Target, a bacterial DUF1444 family protein: MYTYLQNRHLFEEGFTEDGLHSTALANLSLIPYKIHANSNIFSIIAGGDFEASMVLNKHILKYINKHFKCGVVAAIPARDIFAFAPVGEMPALRELNDVVERVGDTQDHPLVKWLIRYDGSHWSRLDG

Starting design, a 76-residue minibinder: SLSDGEVKVFVPLRDLNGDGPSRARSSEARAALASLRSAIREAKREGIPFRILVRLGFDPESDRLYLEYKFRVERQ

Modelled complex:
């Protein structure tokens, strides 16, 4: 479920690739979501179409920066999955790898099978 | 006639939430973005309501992440 910006906003702001991106991100941030804590990991719940895309959501990234000072490790193995946990916790890391492994067997819309890390500014692949 | 459209823009992981994908990576991506802009202009000229969306995607053949921008015509 999502909302939209009116075409008036695009015209009044001028149309550029940056304007297209900004409009799309604004619409993404209007999609309702929950952060669900279970065991050692947190999961974004947003209706099944935009969970992995929420790595772009500034409100979620601000929440992560506020509550996870050393950053997070995350899994986005499918369209409908964005799970994350504090850096440096081995049980949480094992649970994230388990999430990735389960998706590889059964999902219609896979994304990446490797974990990612948010350092407060950028996402990077978790390999160093 | 005006229909839904989409364009994929490959973006390195580290650039997803920094400056974003302000530069297209190839001439094909630039052409696809131009066609999306043309659809938006037409919808505005015709008074047709529409939405702009983005979704993260992954192409396993090239091992690359992309942002998929979607133009969606809203019909009653």

Every structure and binding outcome here is computed by a model, not measured.

## Variant 1: F50Y/I52V

Q: Binder F50 touches target N7 and L10, while I52 meets target L20, T23 and A24. Is F50Y/I52V predicted to bind better, worse or equally well?

A: Equally well, so the starting design remains the baseline. The binder shifts, and Y50 finds no stable partner. V52 loses target T23 but keeps a backbone hydrogen bond to target N27, suggesting that a smaller branched side chain suffices.

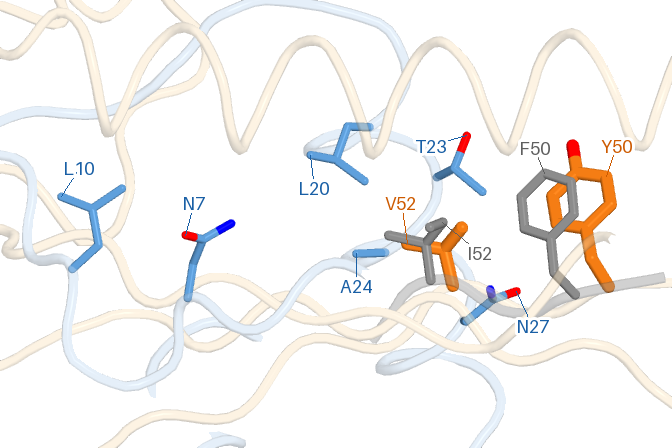
I52V and F50Y near target N7, L10, L20, T23, A24 and N27, with old side chains gray, new ones orange and target residues blue. These views use one predicted model apiece and draw its polar contacts as dashes; the discussion ignores those that don't recur across predictions.

## Variant 2: R55K/L67D

Q: Binder R55 hydrogen-bonds to the target's D49 backbone and lies against its F50 and R79; L67 touches target L56. Does R55K/L67D improve predicted binding?

A: No, it is a step backward. The pose moves, and K55 keeps only target F50. D67 puts a charge against the target's nonpolar L56, a plausible cost, though the edits are not tested separately.

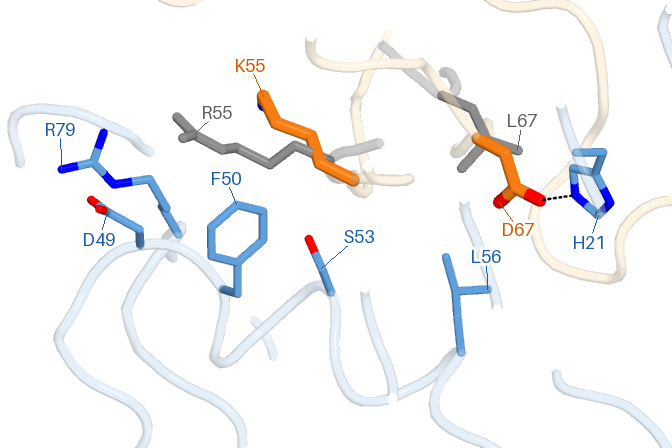
R55K and L67D with target D49, F50, L56 and R79.

## Variant 3: L13M/R55Q

Q: Binder loop residue L13 rests on target I116, W123, S124 and R125, and R55 sits near the like-charged target R79. Does L13M/R55Q reduce predicted affinity?

A: No, it seems steady, and the baseline stays. M13 trades target R125 for W114, while Q55 keeps the hydrogen bond to target D49. Methionine apparently suits this largely hydrophobic patch, and position 55 seems not to need a charge.

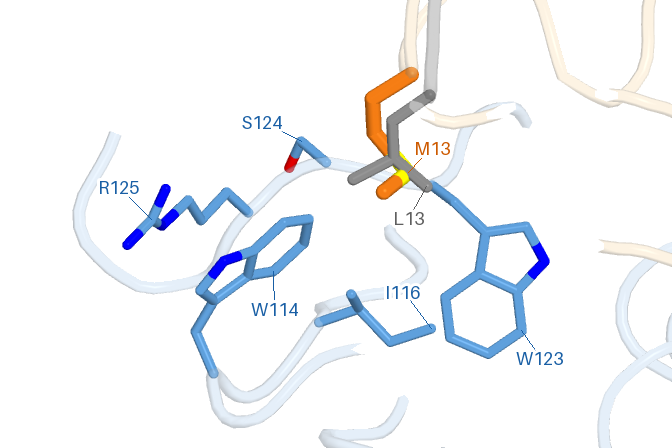
L13M with target W114, I116, W123, S124 and R125.

## Variant 4: A24Q/R51V

Q: Binder A24 grazes target E17; R51 hydrogen-bonds to target Y2 and touches Y4. How does A24Q/R51V compare in predicted binding?

A: It is equivalent and is not kept. Q24 has no lasting contact, and V51 meets target L5 instead. The arginine's hold on the target's N-terminus looks dispensable.

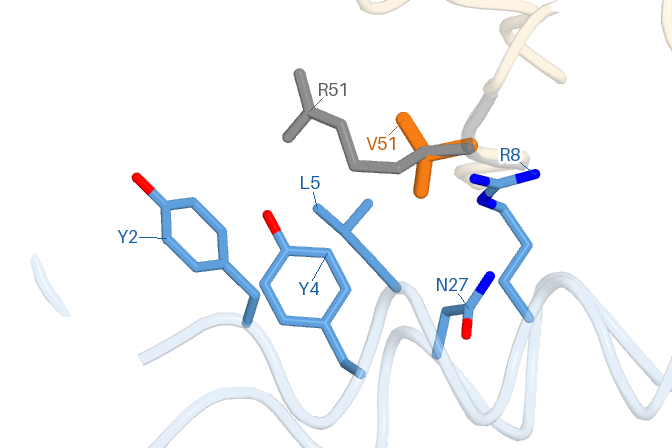
R51V with target Y2, Y4 and L5.

## Variant 5: L33S/L67A

Q: Binder L33, in the helix, touches target E17, and L67, on a strand, touches target L56. Is L33S/L67A a predicted improvement?

A: No, it does worse. S33 only brushes target L20, and A67 loses contact. Shortening both leucines probably removes useful nonpolar surface.

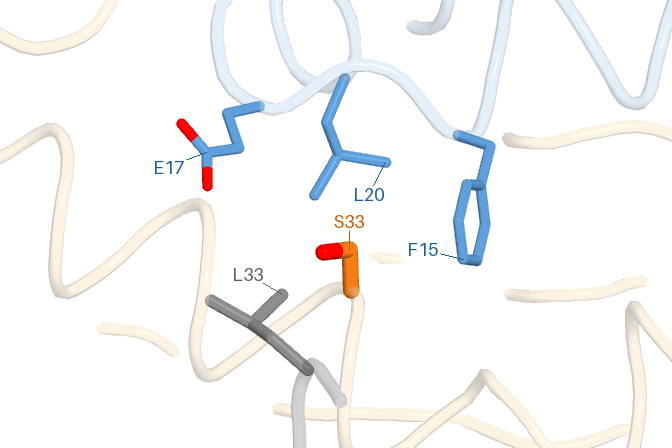
L33S with target F15, E17 and L20.

## Variant 6: V54I/L65F

Q: On neighboring binder strands, V54 touches target A24 and L65 touches target V112. Does V54I/L65F lower predicted affinity?

A: No, affinity seems to increase, and this becomes the baseline. I54 also reaches target L28, while F65 spreads across target I76, V112 and W114. Both plausibly fill spare hydrophobic space, though neither can be credited alone.

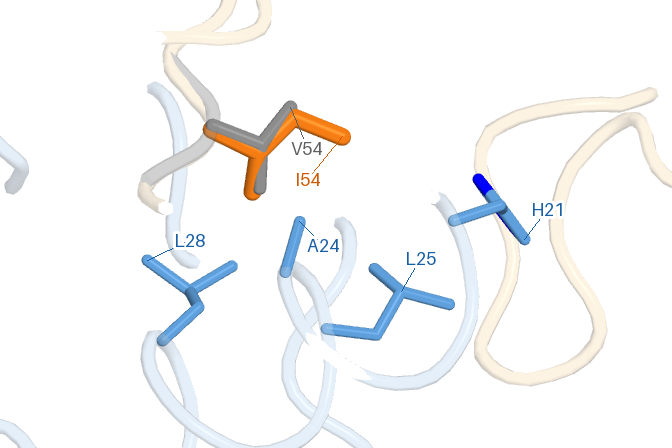
V54I with target H21, A24, L25 and L28.

## Variant 7: I40W/I48T

Q: Binder I40 lies against target F11 and F15, and the I48 backbone hydrogen-bonds to target N7. Is I40W/I48T modelled as a better, worse or equivalent binder?

A: Worse. W40 meets target G14, F15 and L20, while T48 loses its hydrogen bond. Binder L33 also leaves target L20, so the large ring may displace existing packing.

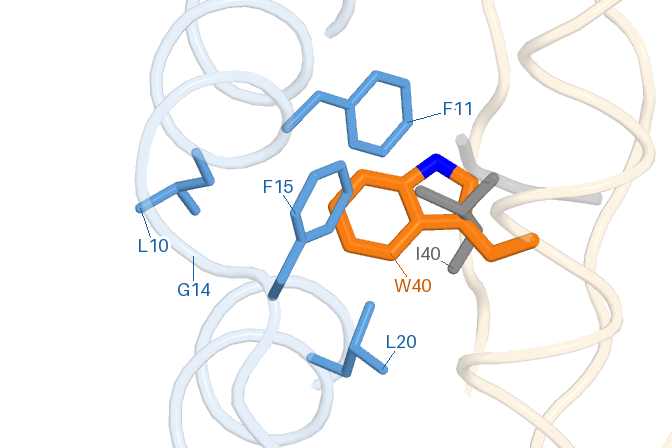
I40W with target F11, G14, F15 and L20.

## Variant 8: I54W/E74Y

Q: Binder I54 sits against target A24 and L28, and E74 touches target Y4. Does I54W/E74Y beat the baseline in predicted binding?

A: No, it is a large step backward. W54 retains only target A24, Y74 has no stable partner, and binder I52 loses target A24. Tryptophan is probably too bulky where the strand meets this target helix.

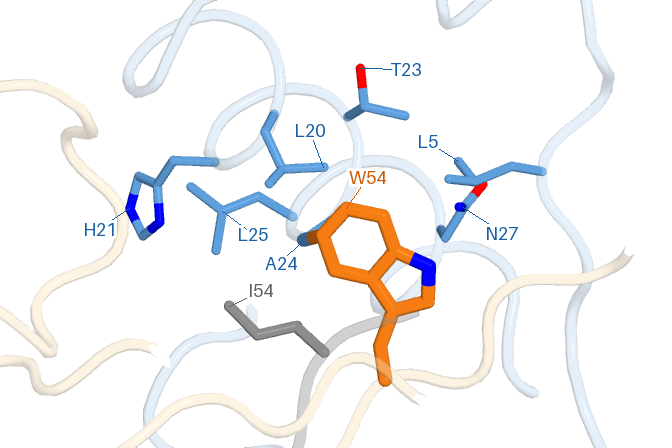
I54W with target L20, H21, A24 and L25.

## Variant 9: R14N/R51F

Q: Binder R14 hydrogen-bonds to target H122, and R51 touches target Y4. Does R14N/R51F weaken predicted binding?

A: Yes, it seems to. N14 only skims target H122 and W123, and F51 moves to target L5. Since position 51 tolerated valine, the cause may be the shorter residue 14 or the added ring; the contacts cannot decide.

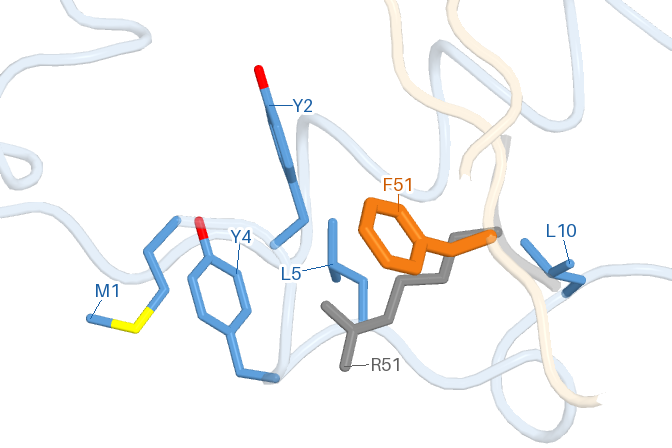
R51F with target Y2, Y4 and L5.

## Variant 10: N17E/A34L

Q: Binder N17 hydrogen-bonds to the target's S121 backbone, and A34 grazes target F15 and E17. What is the predicted result of N17E/A34L?

A: An equivalent binder, so the baseline stands. Binder E17 hydrogen-bonds to target H122 as binder R14 loses its own bond there, and L34 leans on target F15. Gains and losses appear to cancel.

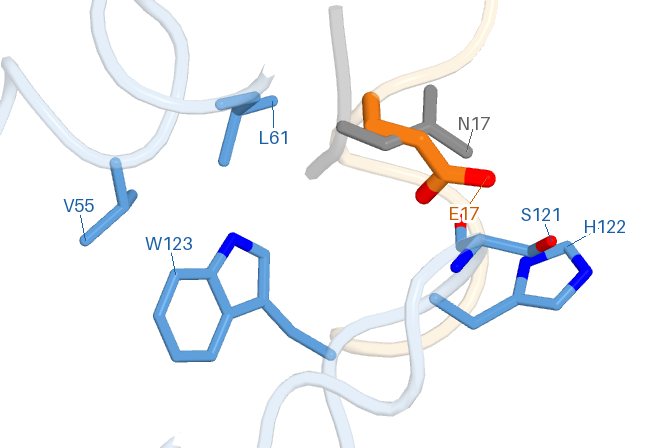
N17E with target S121, H122 and W123.

## Variant 11: R41K/I52K

Q: Binder R41 brushes target F15, while I52 lies across target L20, T23 and A24. Is R41K/I52K expected to improve binding?

A: No, it falls behind. The binder shifts, K41 makes no lasting contact, and K52 loses target A24. A charged side chain likely fits poorly on this mostly nonpolar face.

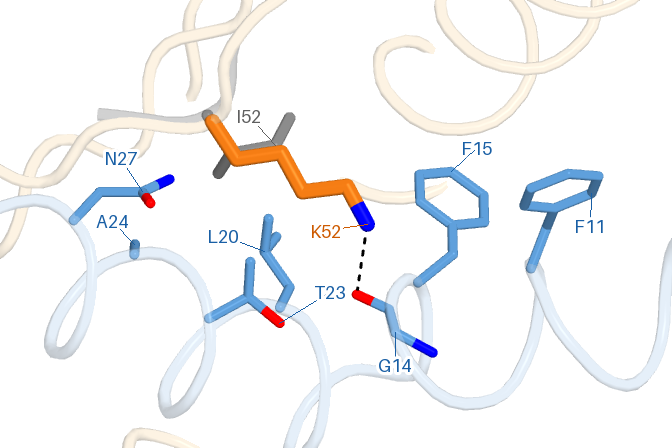
I52K with target L20, T23, A24 and N27.

## Variant 12: L16I/P49Y

Q: Binder L16 touches target L56 and makes a backbone hydrogen bond to target W123; P49 grazes target N7. Does L16I/P49Y reduce predicted affinity?

A: No, it holds steady, and the edits are dropped. I16 touches target L56 and W123 without that bond, and Y49 only skims target Y4. One edit is conservative and the other peripheral, which may explain the tie.

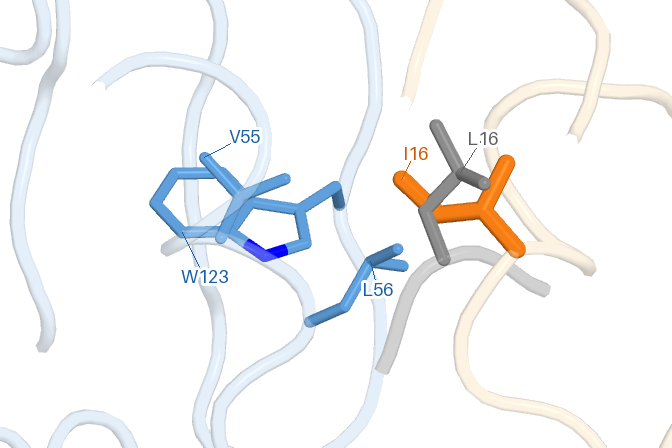
L16I with target V55, L56 and W123.

## Variant 13: R30Q/Y69F

Q: Binder R30 lightly touches target E17; Y69 rests on target H21 and A24 and hydrogen-bonds to H21. Is R30Q/Y69F predicted to be better, worse or equivalent?

A: Worse. F69 keeps the ring contacts but lacks the hydroxyl for that bond. Q30 touches target E17 but offers it no opposite charge. Either loss could matter.

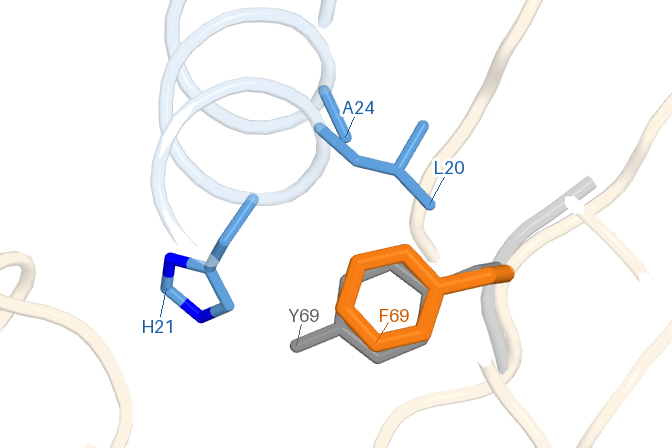
Y69F with target L20, H21 and A24.

## Variant 14: G18K/I52V

Q: Binder G18 passes close to target L25, L56, K58 and L61, and I52 covers target L20, T23 and A24. Does G18K/I52V improve on the baseline's predicted binding?

A: No, it is on par and is set aside. K18 only brushes target H21. V52 now meets target F11 but keeps its backbone bond to target N27, so valine again looks adequate.

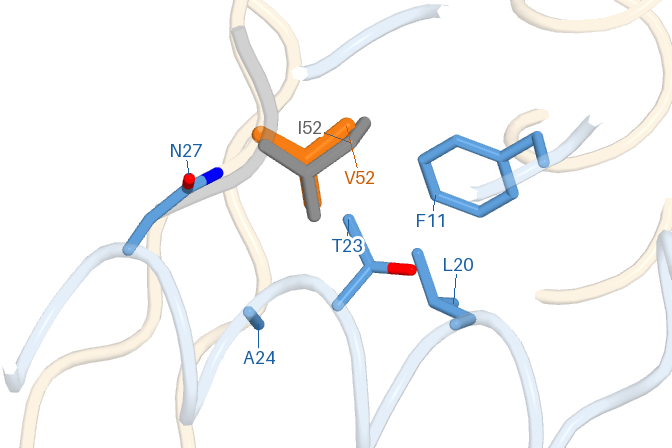
I52V with target F11, L20, T23, A24 and N27.

## Variant 15: L33N/I52Y

Q: Binder L33 touches target E17 and L20, and I52 shares that L20 along with target T23 and A24. Does L33N/I52Y lower predicted affinity?

A: Yes, affinity seems to drop. N33 loses target E17, Y52 loses target T23, and binder L36 leaves target L20. A polar residue and a bulky ring may each disturb the hydrophobic cluster there.

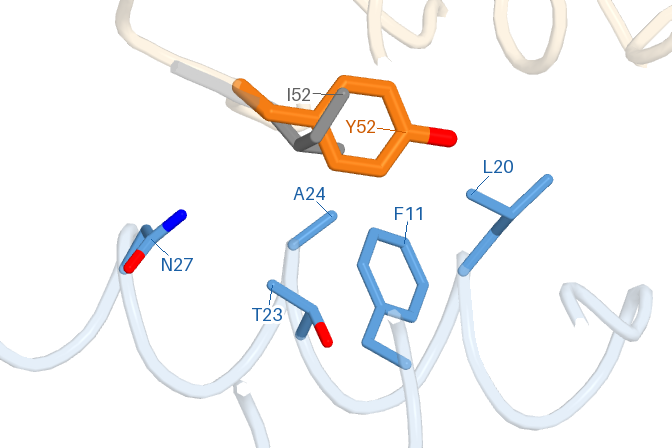
I52Y with target L20, T23, A24 and N27.

## Variant 16: R25Q/I54F

Q: Binder R25 forms a salt bridge with target D18, and I54 contacts target A24 and L28. How does R25Q/I54F fare in the prediction?

A: It is a far worse binder. Q25 loses the bridge, though variants 10 and 12 lost it without penalty. F54 adds target H21, L25 and L56, but binder I40, I48 and F50 lose contacts. As with tryptophan, the ring probably crowds the site despite touching more of it.

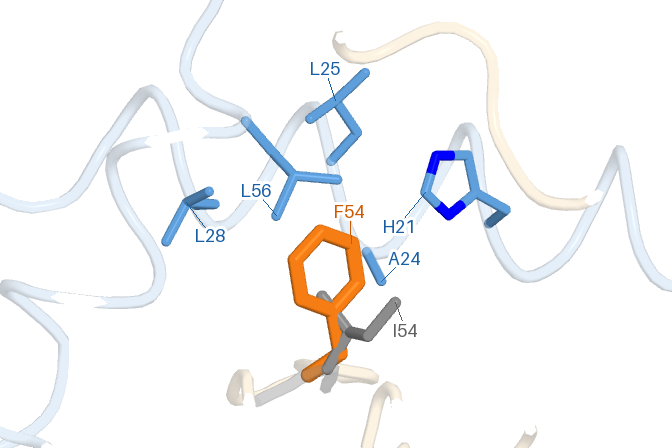
I54F with target H21, A24, L25, L28 and L56.

## Variant 17: L56I/E74V

Q: Binder L56 touches target S53 and L111, with a backbone hydrogen bond to S53; E74 touches target Y4. Is L56I/E74V a predicted improvement?

A: No, it is level, and the baseline is unchanged. I56 keeps the bond and adds target A52, V55 and L56, while V74 loses contact. Position 74 looks tolerant, which points toward W54 as the problem in variant 8.

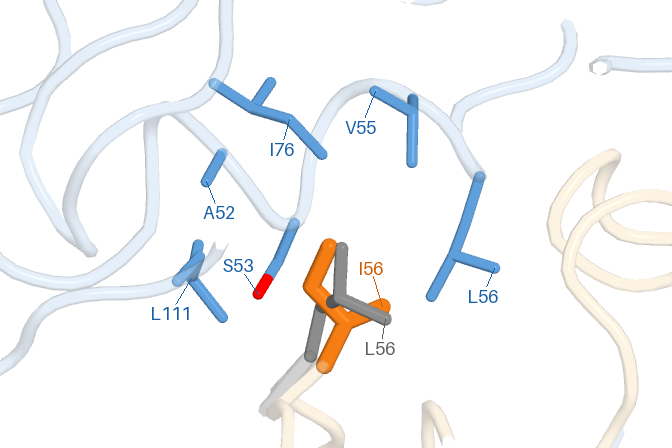
L56I with target A52, S53, V55, L56 and L111.

## Variant 18: G18Q/R37L

Q: Binder G18 has only glancing contacts, and R37, in the helix, lies against target F15. Does G18Q/R37L reduce predicted affinity?

A: No, it seems to rise, making this the new baseline. L37 nestles among target F15, T16, E17 and L20, and the Q18 backbone hydrogen-bonds to target H21. Binder R30 also gains a salt bridge with target E17. Leucine plausibly suits the nonpolar F15 and L20, but both edits may contribute.

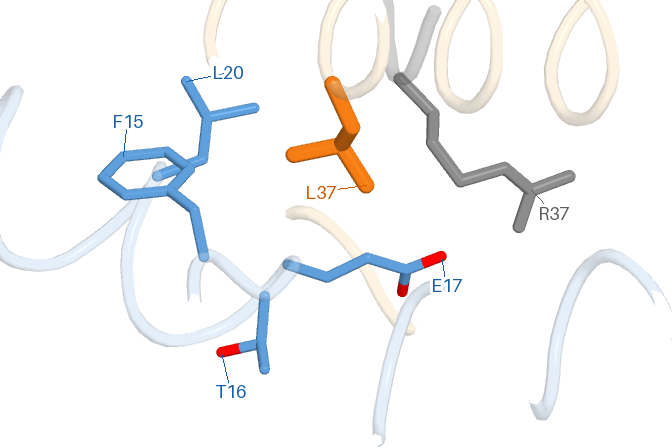
R37L with target F15, T16, E17 and L20.

## Variant 19: F50Y/I52V

Q: Binder F50 now has no stable partner, while I52 touches target F15, L20, T23 and A24. Is F50Y/I52V predicted to be better, worse or equivalent here?

A: Equivalent, so it is not kept. Y50 makes no lasting contact, and V52 retains only target A24 and the backbone bond to target N27. That bond and a compact nonpolar side chain may be enough.

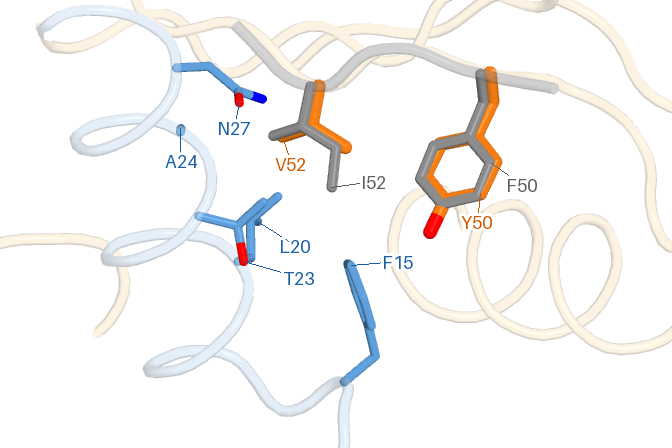
I52V and F50Y with target F15, L20, T23, A24 and N27.

## What the target wants

The best design is variant 18, which carries G18Q/R37L/V54I/L65F and is predicted to bind better than the start.

Final sequence: SLSDGEVKVFVPLRDLNQDGPSRARSSEARAALASLLSAIREAKREGIPFRILIRLGFDPESDRFYLEYKFRVERQ

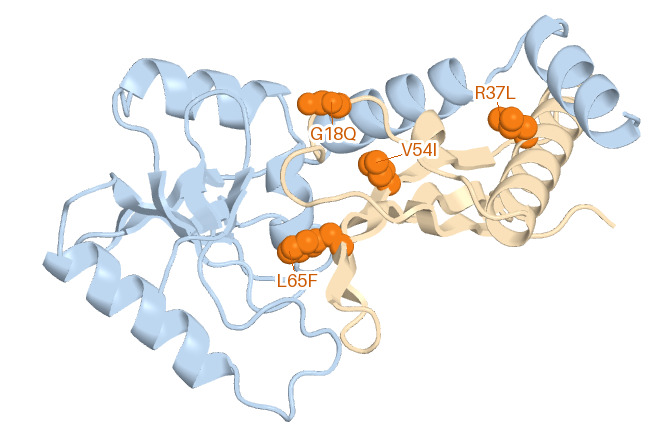
The final complex, with the target pale blue, the binder pale orange and side chains that differ from the start as orange spheres.

The predictions favor compact hydrophobic side chains against the target surface running from F15 to L28: leucine at binder positions 33 and 37, isoleucine at 40 and 54, and isoleucine or valine at 52. Around target I76, L111, V112, W114 and I116 they favor broader nonpolar cover, with phenylalanine at binder 58 and 65 and leucine or methionine at 13. Binder L67 covers target L56. Most of these preferences are inferred from paired edits.

The favored design also holds backbone hydrogen bonds from binder 14, 18, 52 and 56 to target W123, H21, N27 and S53, respectively. Binder Y69 hydrogen-bonds to target H21, and binder R30 pairs with target E17. Binder positions 49, 50 and 74 appear tolerant.

Above all, the predictions argue against aromatic rings at binder position 54. They also disfavor variants with large rings at 40 or 52, charges at 52 or 67, small or polar residues at 33 or 67, or the combined loss of the R30 charge and the Y69 hydroxyl.